# Mutating a nanobody against an arthropod nuclear receptor domain

The target, from an arthropod NR LBD domain-containing protein: MKLLQHSWSDKLVLDHLHHRIHNGLPDETQLNNGQVFNLLSLGLLGVPQLADYFNELQNKLQDLKFDMGDYVCMKFLILLNPDVRGIVNRKTVSDGHDNVQAAMLDYTLTCYPSVTEKFRRLVIILPEIHAMAARGEEHLYTKHVAGSAPTQTLLMEMLHAKRKV

The starting nanobody, 120 residues long: EVQLAESGGGLVEPGGSLRLSCAASGRIDSRSLMGWGRQAPGKQRELVATIFPGPFTWYVDSVKGRFTISRDNAKNTVYLQMNSLKPEDTAVYYCNALVVSGYGVATDSWGQGTQVTVSS

The two are predicted to dock like this:
């Protein structure tokens, strides 16, 4: 629970990037009030600079031949954050993070030897994902306070818990 | 913040050897990736070698078998042993540290460089 509370928006950004790259179409659903709902609507609503930045990240991942194996590894790197305050098993989380790094290195070297430095170039995208996620969280919180966003009880509970930590 | 100081560059004859050192100021945790890049005149910087957490290393094909990267965590120092040097290895060599924080934030730090010249 604590790990997900700290990383949910980063995970959502990565999930949406993966979806866009491998499906080619945004997942959009129109709400009863006429608002368009998709993964971007949960945290990245209507900020033009974020839309451009998202497309830039998508292009970077496509150039690196980002695939399902990369996605799974990066998702676990995001989730296994040993610096989260209050975790009981910090060494286990840290060891898990190190093991995922090693597995991802082995995977990228084995399956993509022609993509120069694929592991490193993917890992340096993680802080860009985090920056986008942080901006999306700020935007979602602003819309919640103003009463403009649809109520997402679980997401709002996680957002409030993260901001108090 | 990580600051990087390279040393060990110089002039060497073809076939000779040099050992580059990179001292890091600050603490480098087990998730940090360390490496070396080089930039020849008029060319873009290229990555040469990377040392990863665990037993893994990576080398660009042009130096594989000739260069060896190693790390001494007690000294916060990364080394590049460069053997069988060729004129095409002439470049400014830069140390690099990629520090991944637990919040998905990484810093990508480069040193100021050390000149390696291979000529007869």
């Amino acid at each position: 629970m604590k790990l997900l509370q700290h990383s949910w928006s980063d995970k959502l950004v990565l999930d949406h990037l993966h979806h866009r790259i491998h499906n080619g179409l945004p997942d959009e659903t129109q709400l009863n009030n006429g608002q368009v709902f998709n993964l971007l609507s949960l945290g990245l609503l209507g900020v033009p600079q974020l839309a451009d930045y998202f497309n830039e990240l998508q292009n970077k991942l496509q150039d690196l031949k980002f695939d399902m194996g990369d996605y799974v590894c990066m998702k676990f790197l995001i989730l296994l954050n040993p610096d989260v305050r209050g975790i009981v098993n910090r060494k286990t989380v840290s060891d898990g993070h190190d093991n995922v790094q090693a597995a991802m290195l082995d995977y990228t070297l084995t399956c993509y030897p022609s993509v120069t430095e694929k592991f490193r170039r993917l890992v340096i995208i993680l802080p860009e994902i985090h920056a986008m996620a942080a901006r999306g969280e700020e935007h979602l919180y602003t819309k919640h306070v103003a009463g403009s966003a649809p109520t997402q009880t679980l997401l709002m509970e996680m957002l409030h818990a993260k901001r108090k930590v | 913040e990580v600051q990087l100081a390279e040393s060990g560059g110089g002039l060497v004859e073809p076939g000779g050897s040099l050992r580059l050192s990179c001292a890091a100021s600050g603490r480098i945790d087990s998730r940090s990736l360390m490496g070396w890049g080089r930039q020849a005149p008029g060319k873009q910087r290229e990555l040469v070698a990377t040392i990863f957490p665990g037993p893994f290393t990576w080398y660009v094909d042009s130096v594989k078998g000739r260069f060896t990267i190693s790390r001494d965590n007690a000294k916060n120092t990364v080394y590049l042993q460069m053997n069988s040097l060729k004129p095409e290895d002439t470049a400014v060599y830069y140390c690099n540290a990629l520090v991944v924080s637990g919040y998905g934030v990484a810093t990508d730090s480069w040193g100021q460089g050390t000149q390696v010249t291979v000529s007869s």

The site combines a loop and helical surfaces. The nanobody's CDR1 reaches the target's loop at P82 and D83, CDR2 lies against the helix carrying A102, L105 and L109, and CDR3 spans from that loop to the helix running from R120 to H130.

Both chains are numbered sequentially, with no antibody numbering scheme. All structures and binding effects here are computed, not measured. Each mutant is built on the best design so far, called the working design, and compared with it.

## L33F/G104A/D108L

L33 in CDR1 rests against the target's F119. In CDR3, G104 grazes the target's L126, P127 and H130, while D108 forms a salt bridge with its R120.

The mutant ranks worse, and no reliable complex emerges. Leucine cannot balance the charge of R120, a plausible cost, though the other mutations may contribute.

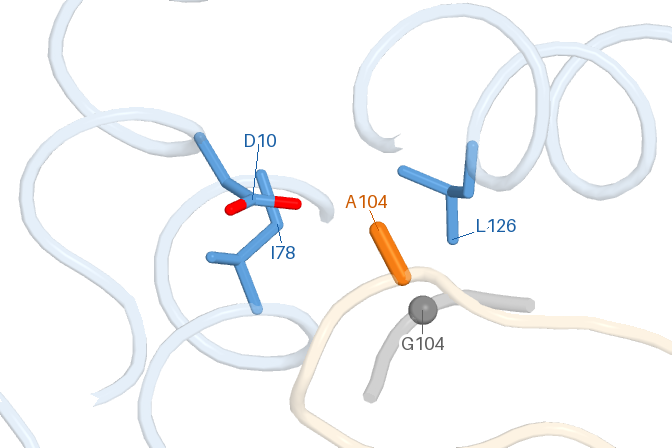
G104A near the target's D10, I78 and L126, with the old side chain gray, the new one orange and target residues blue. Throughout, dashed lines are the polar contacts of just the one model drawn; only those that persist from model to model count as bonds in the text.

## F56I/A106V

F56 in CDR2 touches the target's A102, and A106 in CDR3 touches its P127. Predicted binding hardly changes, so the working design stays.

Both replacements keep the same partners, suggesting that branched aliphatic side chains suffice here. Meanwhile, the nanobody's R31 trades its salt bridge with the target's D83 for one with D98.

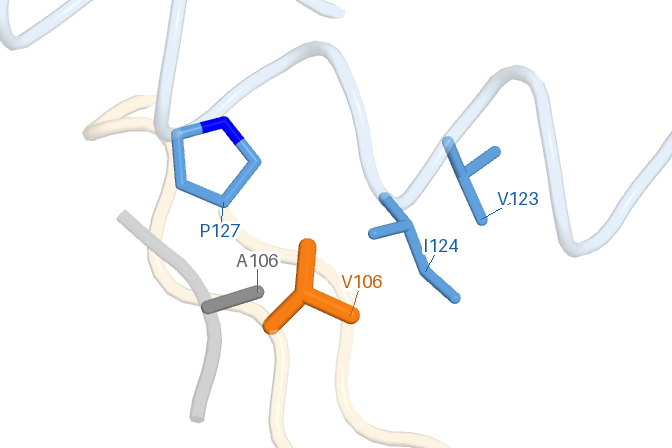
A106V beside the target's V123, I124 and P127.

## R31K/F56L

R31 in CDR1 lies against the target's P82 and pairs with D83, while F56 meets the target's A102. This mutant ranks about level and is not kept.

K31 preserves the charge and the salt bridge, and L56 shifts to the target's D98 and N99. Both conservative swaps appear tolerable.

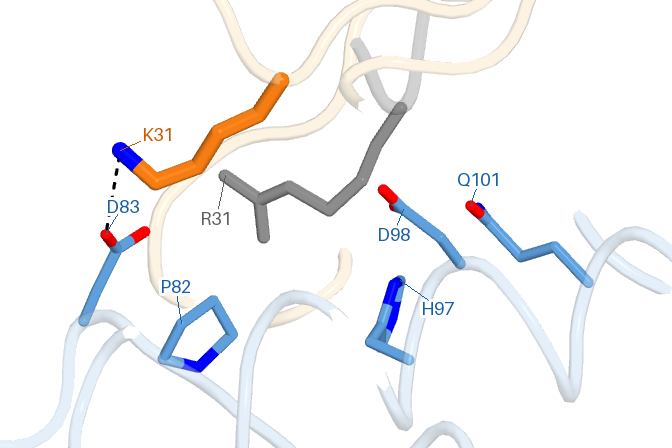
R31K with the target's P82, D83 and D98.

## N96Y/G102T

In CDR3, N96 hydrogen bonds to the target's R120, and the backbone of G102 bonds to its N81. The pair of mutations is predicted to impair binding.

The mutant cannot be placed with confidence. Tyrosine may be too long to reproduce the asparagine's bond, but its effect cannot be separated from the threonine's.

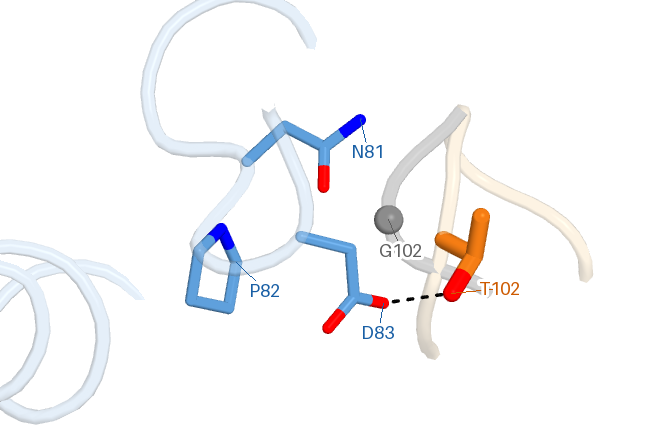
G102T beside the target's N81, P82 and D83.

## L33N/N96Q/G102D

These mutations replace L33, which touches the target's F119, along with N96 and G102, which bond to its R120 and N81. The modelled interface deteriorates, leaving the binding position uncertain.

An aspartate at 102 could be repelled by the target's nearby D83. N96 also changes again, so there are several possible causes.

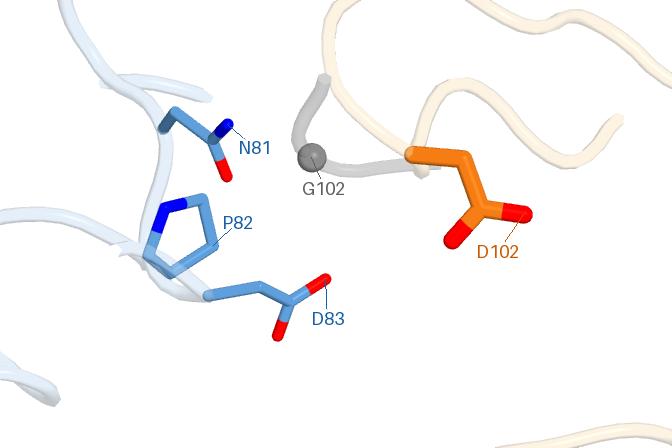
G102D and the target's N81, P82 and D83.

## F52R/L98S

F52 in CDR2 covers the target's L105, and L98 in CDR3 lies along its R120. The result ranks worse, with no dependable binding geometry.

Both mutations strip away hydrophobic surface. A charged arginine is probably a poor neighbour for leucine, and serine offers little to the long aliphatic stem of R120.

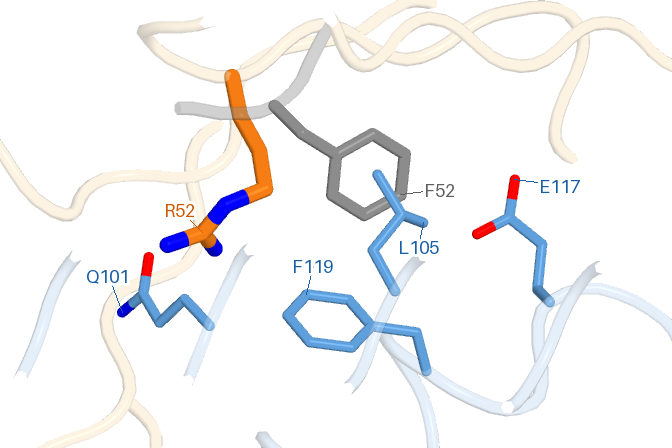
F52R, laid onto the earlier design's pose, near the target's Q101, L105 and F119.

## G54R/F56I/G102V

G54 in CDR2 has no stable partner, F56 touches the target's A102, and G102 makes its backbone bond to the target's N81. Together the mutations are predicted to improve binding, and this becomes the working design.

R54 settles against the target's D95 and D98, bringing positive charge to an acidic stretch of helix. V102 lightly contacts the target's D10, L77, I78, N81 and H130, and I56 skims its N99 and A102. F56I appeared earlier in a neutral mutant, which points toward the two glycine replacements without singling out either.

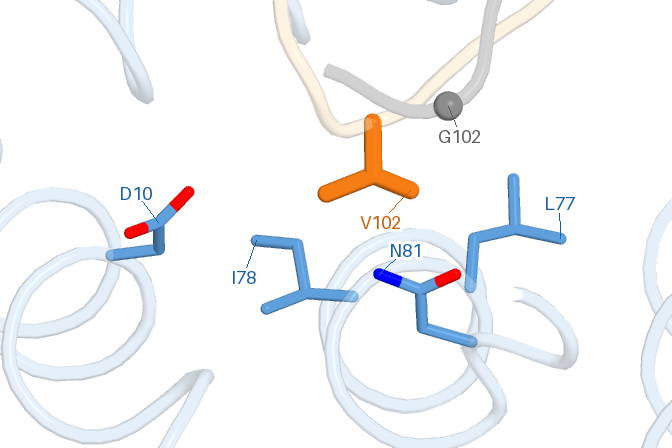
G102V near the target's D10, L77, I78 and N81, with the old binder laid onto the new pose.

## R54Y/S101L

R54 now rests on the target's D95 and D98, while S101 in CDR3 just reaches its P127. This mutant ranks far worse and has no trustworthy placement.

Tyrosine gives up the charge that complements those aspartates. The bulkier leucine might also disturb CDR3.

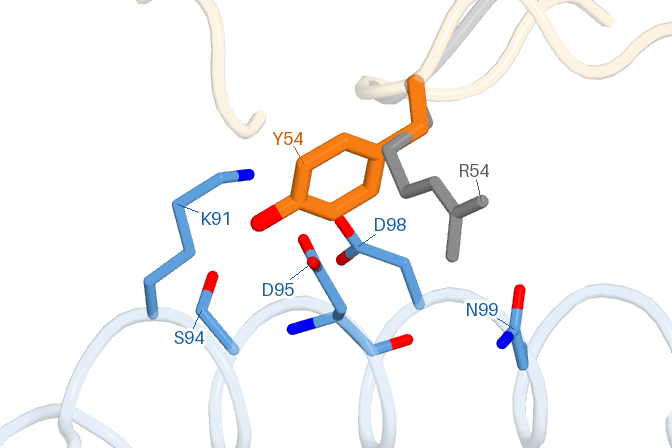
R54Y, laid onto the earlier design's pose, by the target's D95, D98 and N99.

## L33M/W58D/L98P

L33 contacts the target's Q101 and F119, W58 in CDR2 covers its L105 and L109, and L98 meets its R120 and V123. The combination is predicted to impair binding, and the complex is poorly defined.

Aspartate replaces a broad ring with a small charged group facing leucines, while proline constrains the CDR3 backbone. Either could be costly.

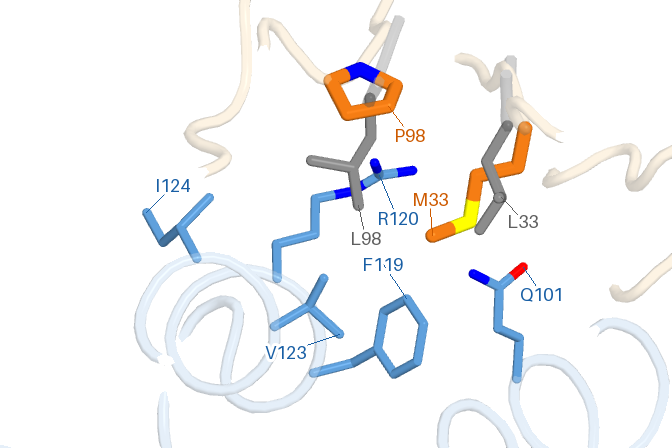
L33M and L98P, laid onto the earlier design's pose, near the target's F119, R120 and V123.

## L98W/V102T/D108Q

In CDR3, L98 sits against the target's R120 and V123, V102 brushes the area around its I78, and D108 only skirts its R120 and I124. The modelled interface deteriorates sharply, with no credible arrangement of the chains.

Tryptophan may crowd the helix, threonine makes position 102 more polar, and glutamine removes a charge near R120. Their separate effects are unknown.

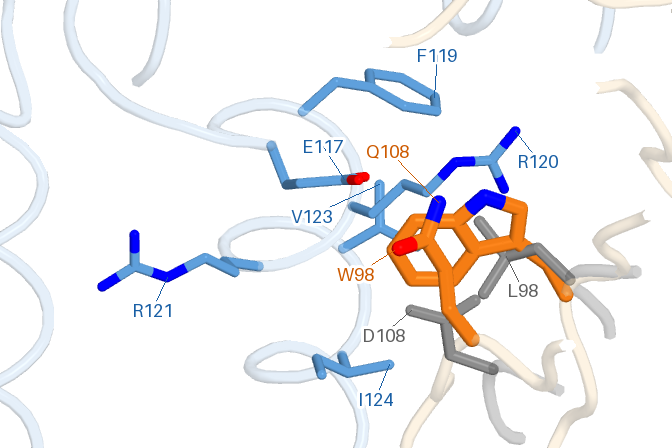
L98W and D108Q, laid onto the earlier design's pose, by the target's R120, V123 and I124.

## F52I/W58F/L98F

F52 touches the target's Q101, A102 and L105, W58 its L105 and L109, and L98 its R120 and V123. The ranking is essentially unchanged, and the working design stands.

I52 retains the target's A102, F58 meets its A102, L105 and D106, and F98 stays on its R120. Some reshaping seems acceptable with these hydrophobic replacements.

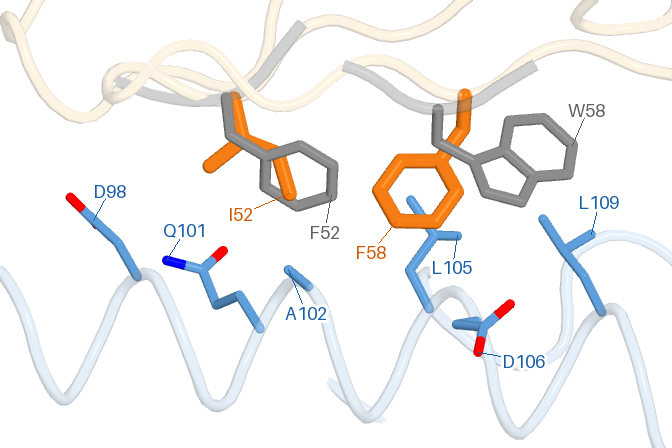
F52I and W58F along the target's A102, L105, D106 and L109.

## R31N/L98I/V102I

R31 pairs with the target's D83, L98 lies on its R120 and V123, and V102 sits loosely near its I78. Predicted binding is greatly impaired, and no convincing complex forms.

Asparagine cannot make the salt bridge, an obvious suspect. The two isoleucines look conservative, but their different shapes may matter too.

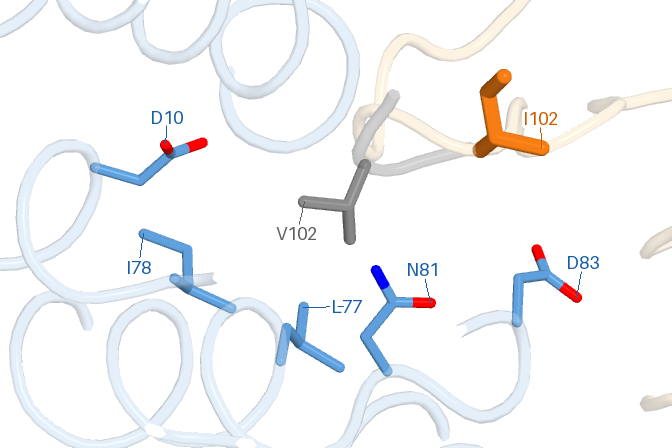
V102I, laid onto the earlier design's pose, near the target's L77, I78 and N81.

## W58Y/G104R

W58 covers the target's L105 and L109, while G104 makes glancing contact with its P127 and H130. The modelled interface improves greatly, and both mutations join the working design.

Y58 keeps both leucines and adds the target's D106. A ring tipped with a hydroxyl plausibly suits this boundary between greasy and acidic surface. R104 only grazes the target's P127, so its contacts explain little, although the nanobody's nearby V100 gains the target's H97 and Q101, and V102 settles onto its I78. Neither mutation can take sole credit.

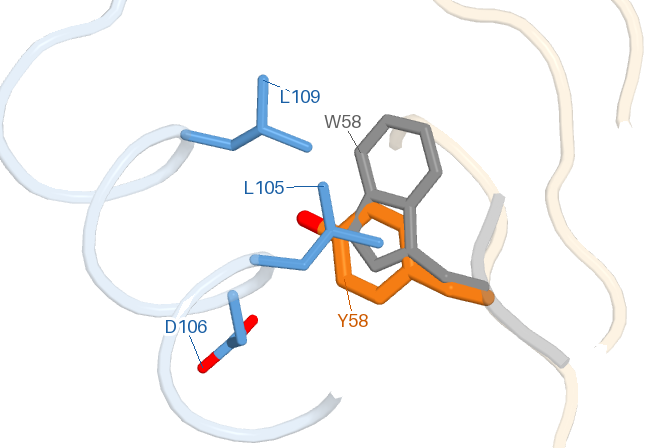
W58Y against the target's L105, D106 and L109.

## R54F/Y103T/V105Y

R54 now forms a salt bridge with the target's D95 and hydrogen bonds to the D95 backbone and N99. In CDR3, Y103 spreads across the target's N81, D83, V84 and H130, and V105 skims its P127. The mutant ranks much worse.

F54 still touches the target's D95 and D98 but loses the polar bonds. T103 keeps only H130, and Y105 finds no lasting partner. The lost charge and the lost ring at 103 probably both count.

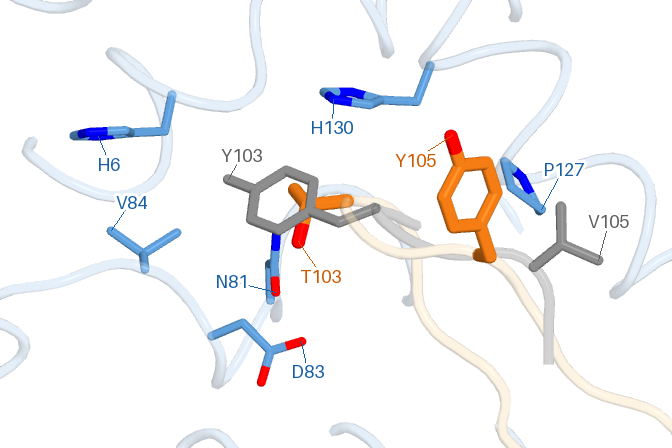
Y103T and V105Y with the target's N81, D83, V84, P127 and H130.

## Y58L/V102T/Y103I

Y58 spans the target's L105, D106 and L109, V102 contacts its I78 and H130, and Y103 covers its loop around D83. These changes are predicted to impair binding severely.

L58 holds only L109. T102 moves to the target's D83 and I103 to its L77 and I78, while the nanobody's R31 and R54 lose their salt bridges. Removing both tyrosines may unsettle the whole fit, though the threonine could contribute.

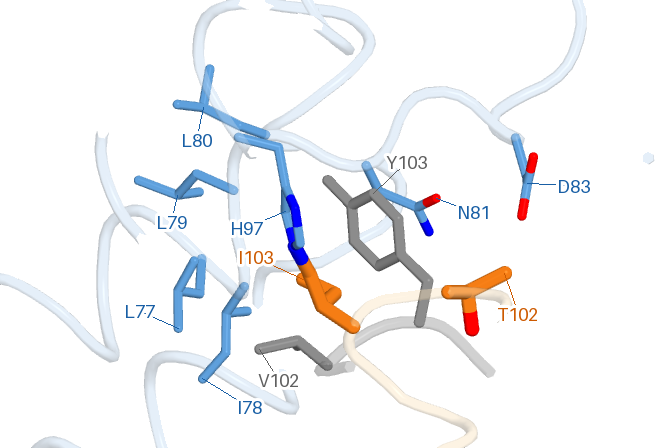
Y103I and V102T near the target's L77, I78 and D83, with the old binder laid onto the new pose.

## R31F/R54K/V105W

R31 contacts the target's P82 and D83, R54 bonds to its D95 and N99, and V105 lightly touches its P127. The mutant ranks far worse, and its placement is unreliable.

Phenylalanine removes the charge at 31. Lysine keeps the charge at 54 but lacks arginine's broad hydrogen-bonding head, and tryptophan adds considerable bulk. Any of these could be responsible.

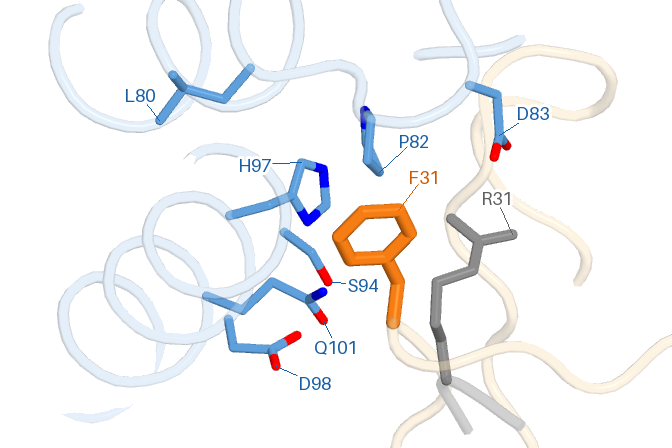
R31F among the target's P82, D83, H97 and D98.

## L33N/V99L

L33 rests on the target's F119, whereas V99 in CDR3 has no consistent target contact. The modelled interface improves, making this the working design.

N33 hydrogen bonds to the target's Q101, and L99 still has no steady partner. The nanobody's R31 leaves the target's D83 to bond with H97 and D98. Pairing two amides may help, though an indirect effect of L99 is possible. L33N's earlier poor showing may therefore reflect its companions or the different background.

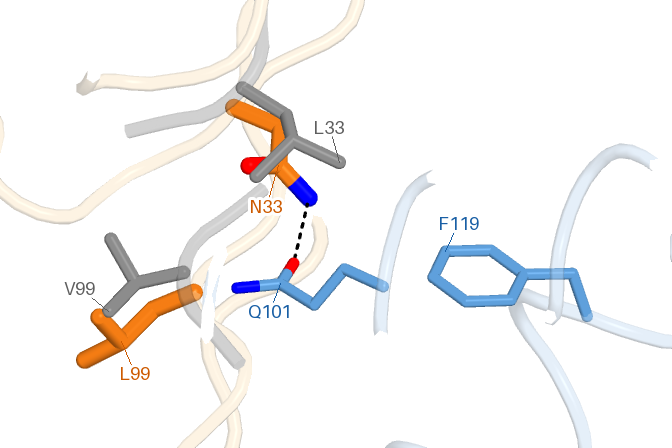
L33N and V99L with the target's Q101 and F119.

## R31D/S101P

R31 touches the target's S94, hydrogen bonds to its H97 and forms a salt bridge with its D98. S101 hydrogen bonds to the target's D83. A large loss of binding is predicted.

Neither replacement keeps a stable contact, and the nanobody's Y103 loses the target's D83 and V84. Aspartate likely meets repulsion from the acidic surface, while proline removes the hydroxyl and may distort CDR3.

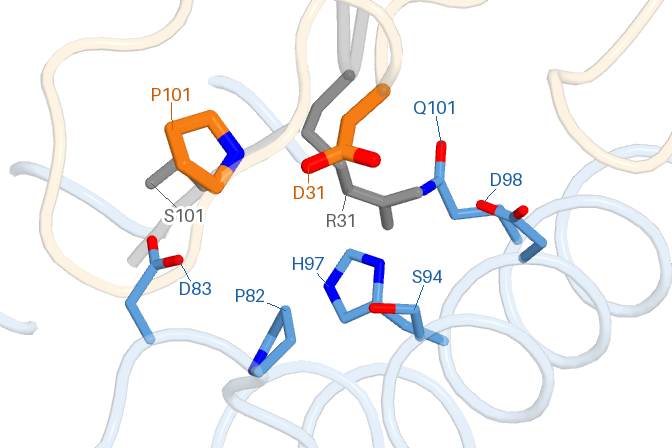
R31D and S101P near the target's D83, S94, H97 and D98.

## The best design and what the target favors

The best design carries L33N/G54R/F56I/W58Y/V99L/G102V/G104R. It ranks far better than the start, and its predicted interface is moderately confident.

Its sequence: EVQLAESGGGLVEPGGSLRLSCAASGRIDSRSNMGWGRQAPGKQRELVATIFPRPITYYVDSVKGRFTISRDNAKNTVYLQMNSLKPEDTAVYYCNALLVSVYRVATDSWGQGTQVTVSS

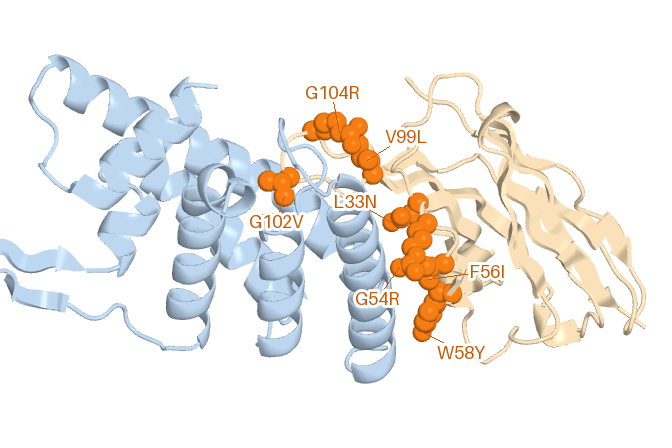
The final complex, with the target pale blue, the nanobody pale orange and side chains that differ from the start as orange spheres.

The predictions favor positive charge facing the target's aspartates. In the final model, the nanobody's R31 pairs with D98, R54 lies against D95 and D98 and bonds to N99, and R104 pairs with D83. Lysine is tolerated at 31. The charges reverse at the other helix, where the nanobody's D108 meets the target's R120.

They also favor hydrophobic cover over the target's A102, L105 and L109, supplied by F52 and an aromatic residue at 58. Tyrosine there also hydrogen bonds to the target's D106, while position 56 accepts several hydrophobic shapes. In CDR3, the preferred set is leucine or phenylalanine at 98 against the target's R120, valine at 102 against its I78, and tyrosine at 103 across its loop. Small polar residues complete the fit, with N33 bonding to the target's Q101 and S101 to its D83.

The changes to avoid are losing the positive charge at 31 or 54, putting charges at 52 or 58, replacing Y103 with smaller residues, and introducing proline at 98 or 101. Mutants that alter N96 or D108 also rank worse. Because every mutation comes with others, these are patterns across the predictions, and the effect of each one alone remains uncertain.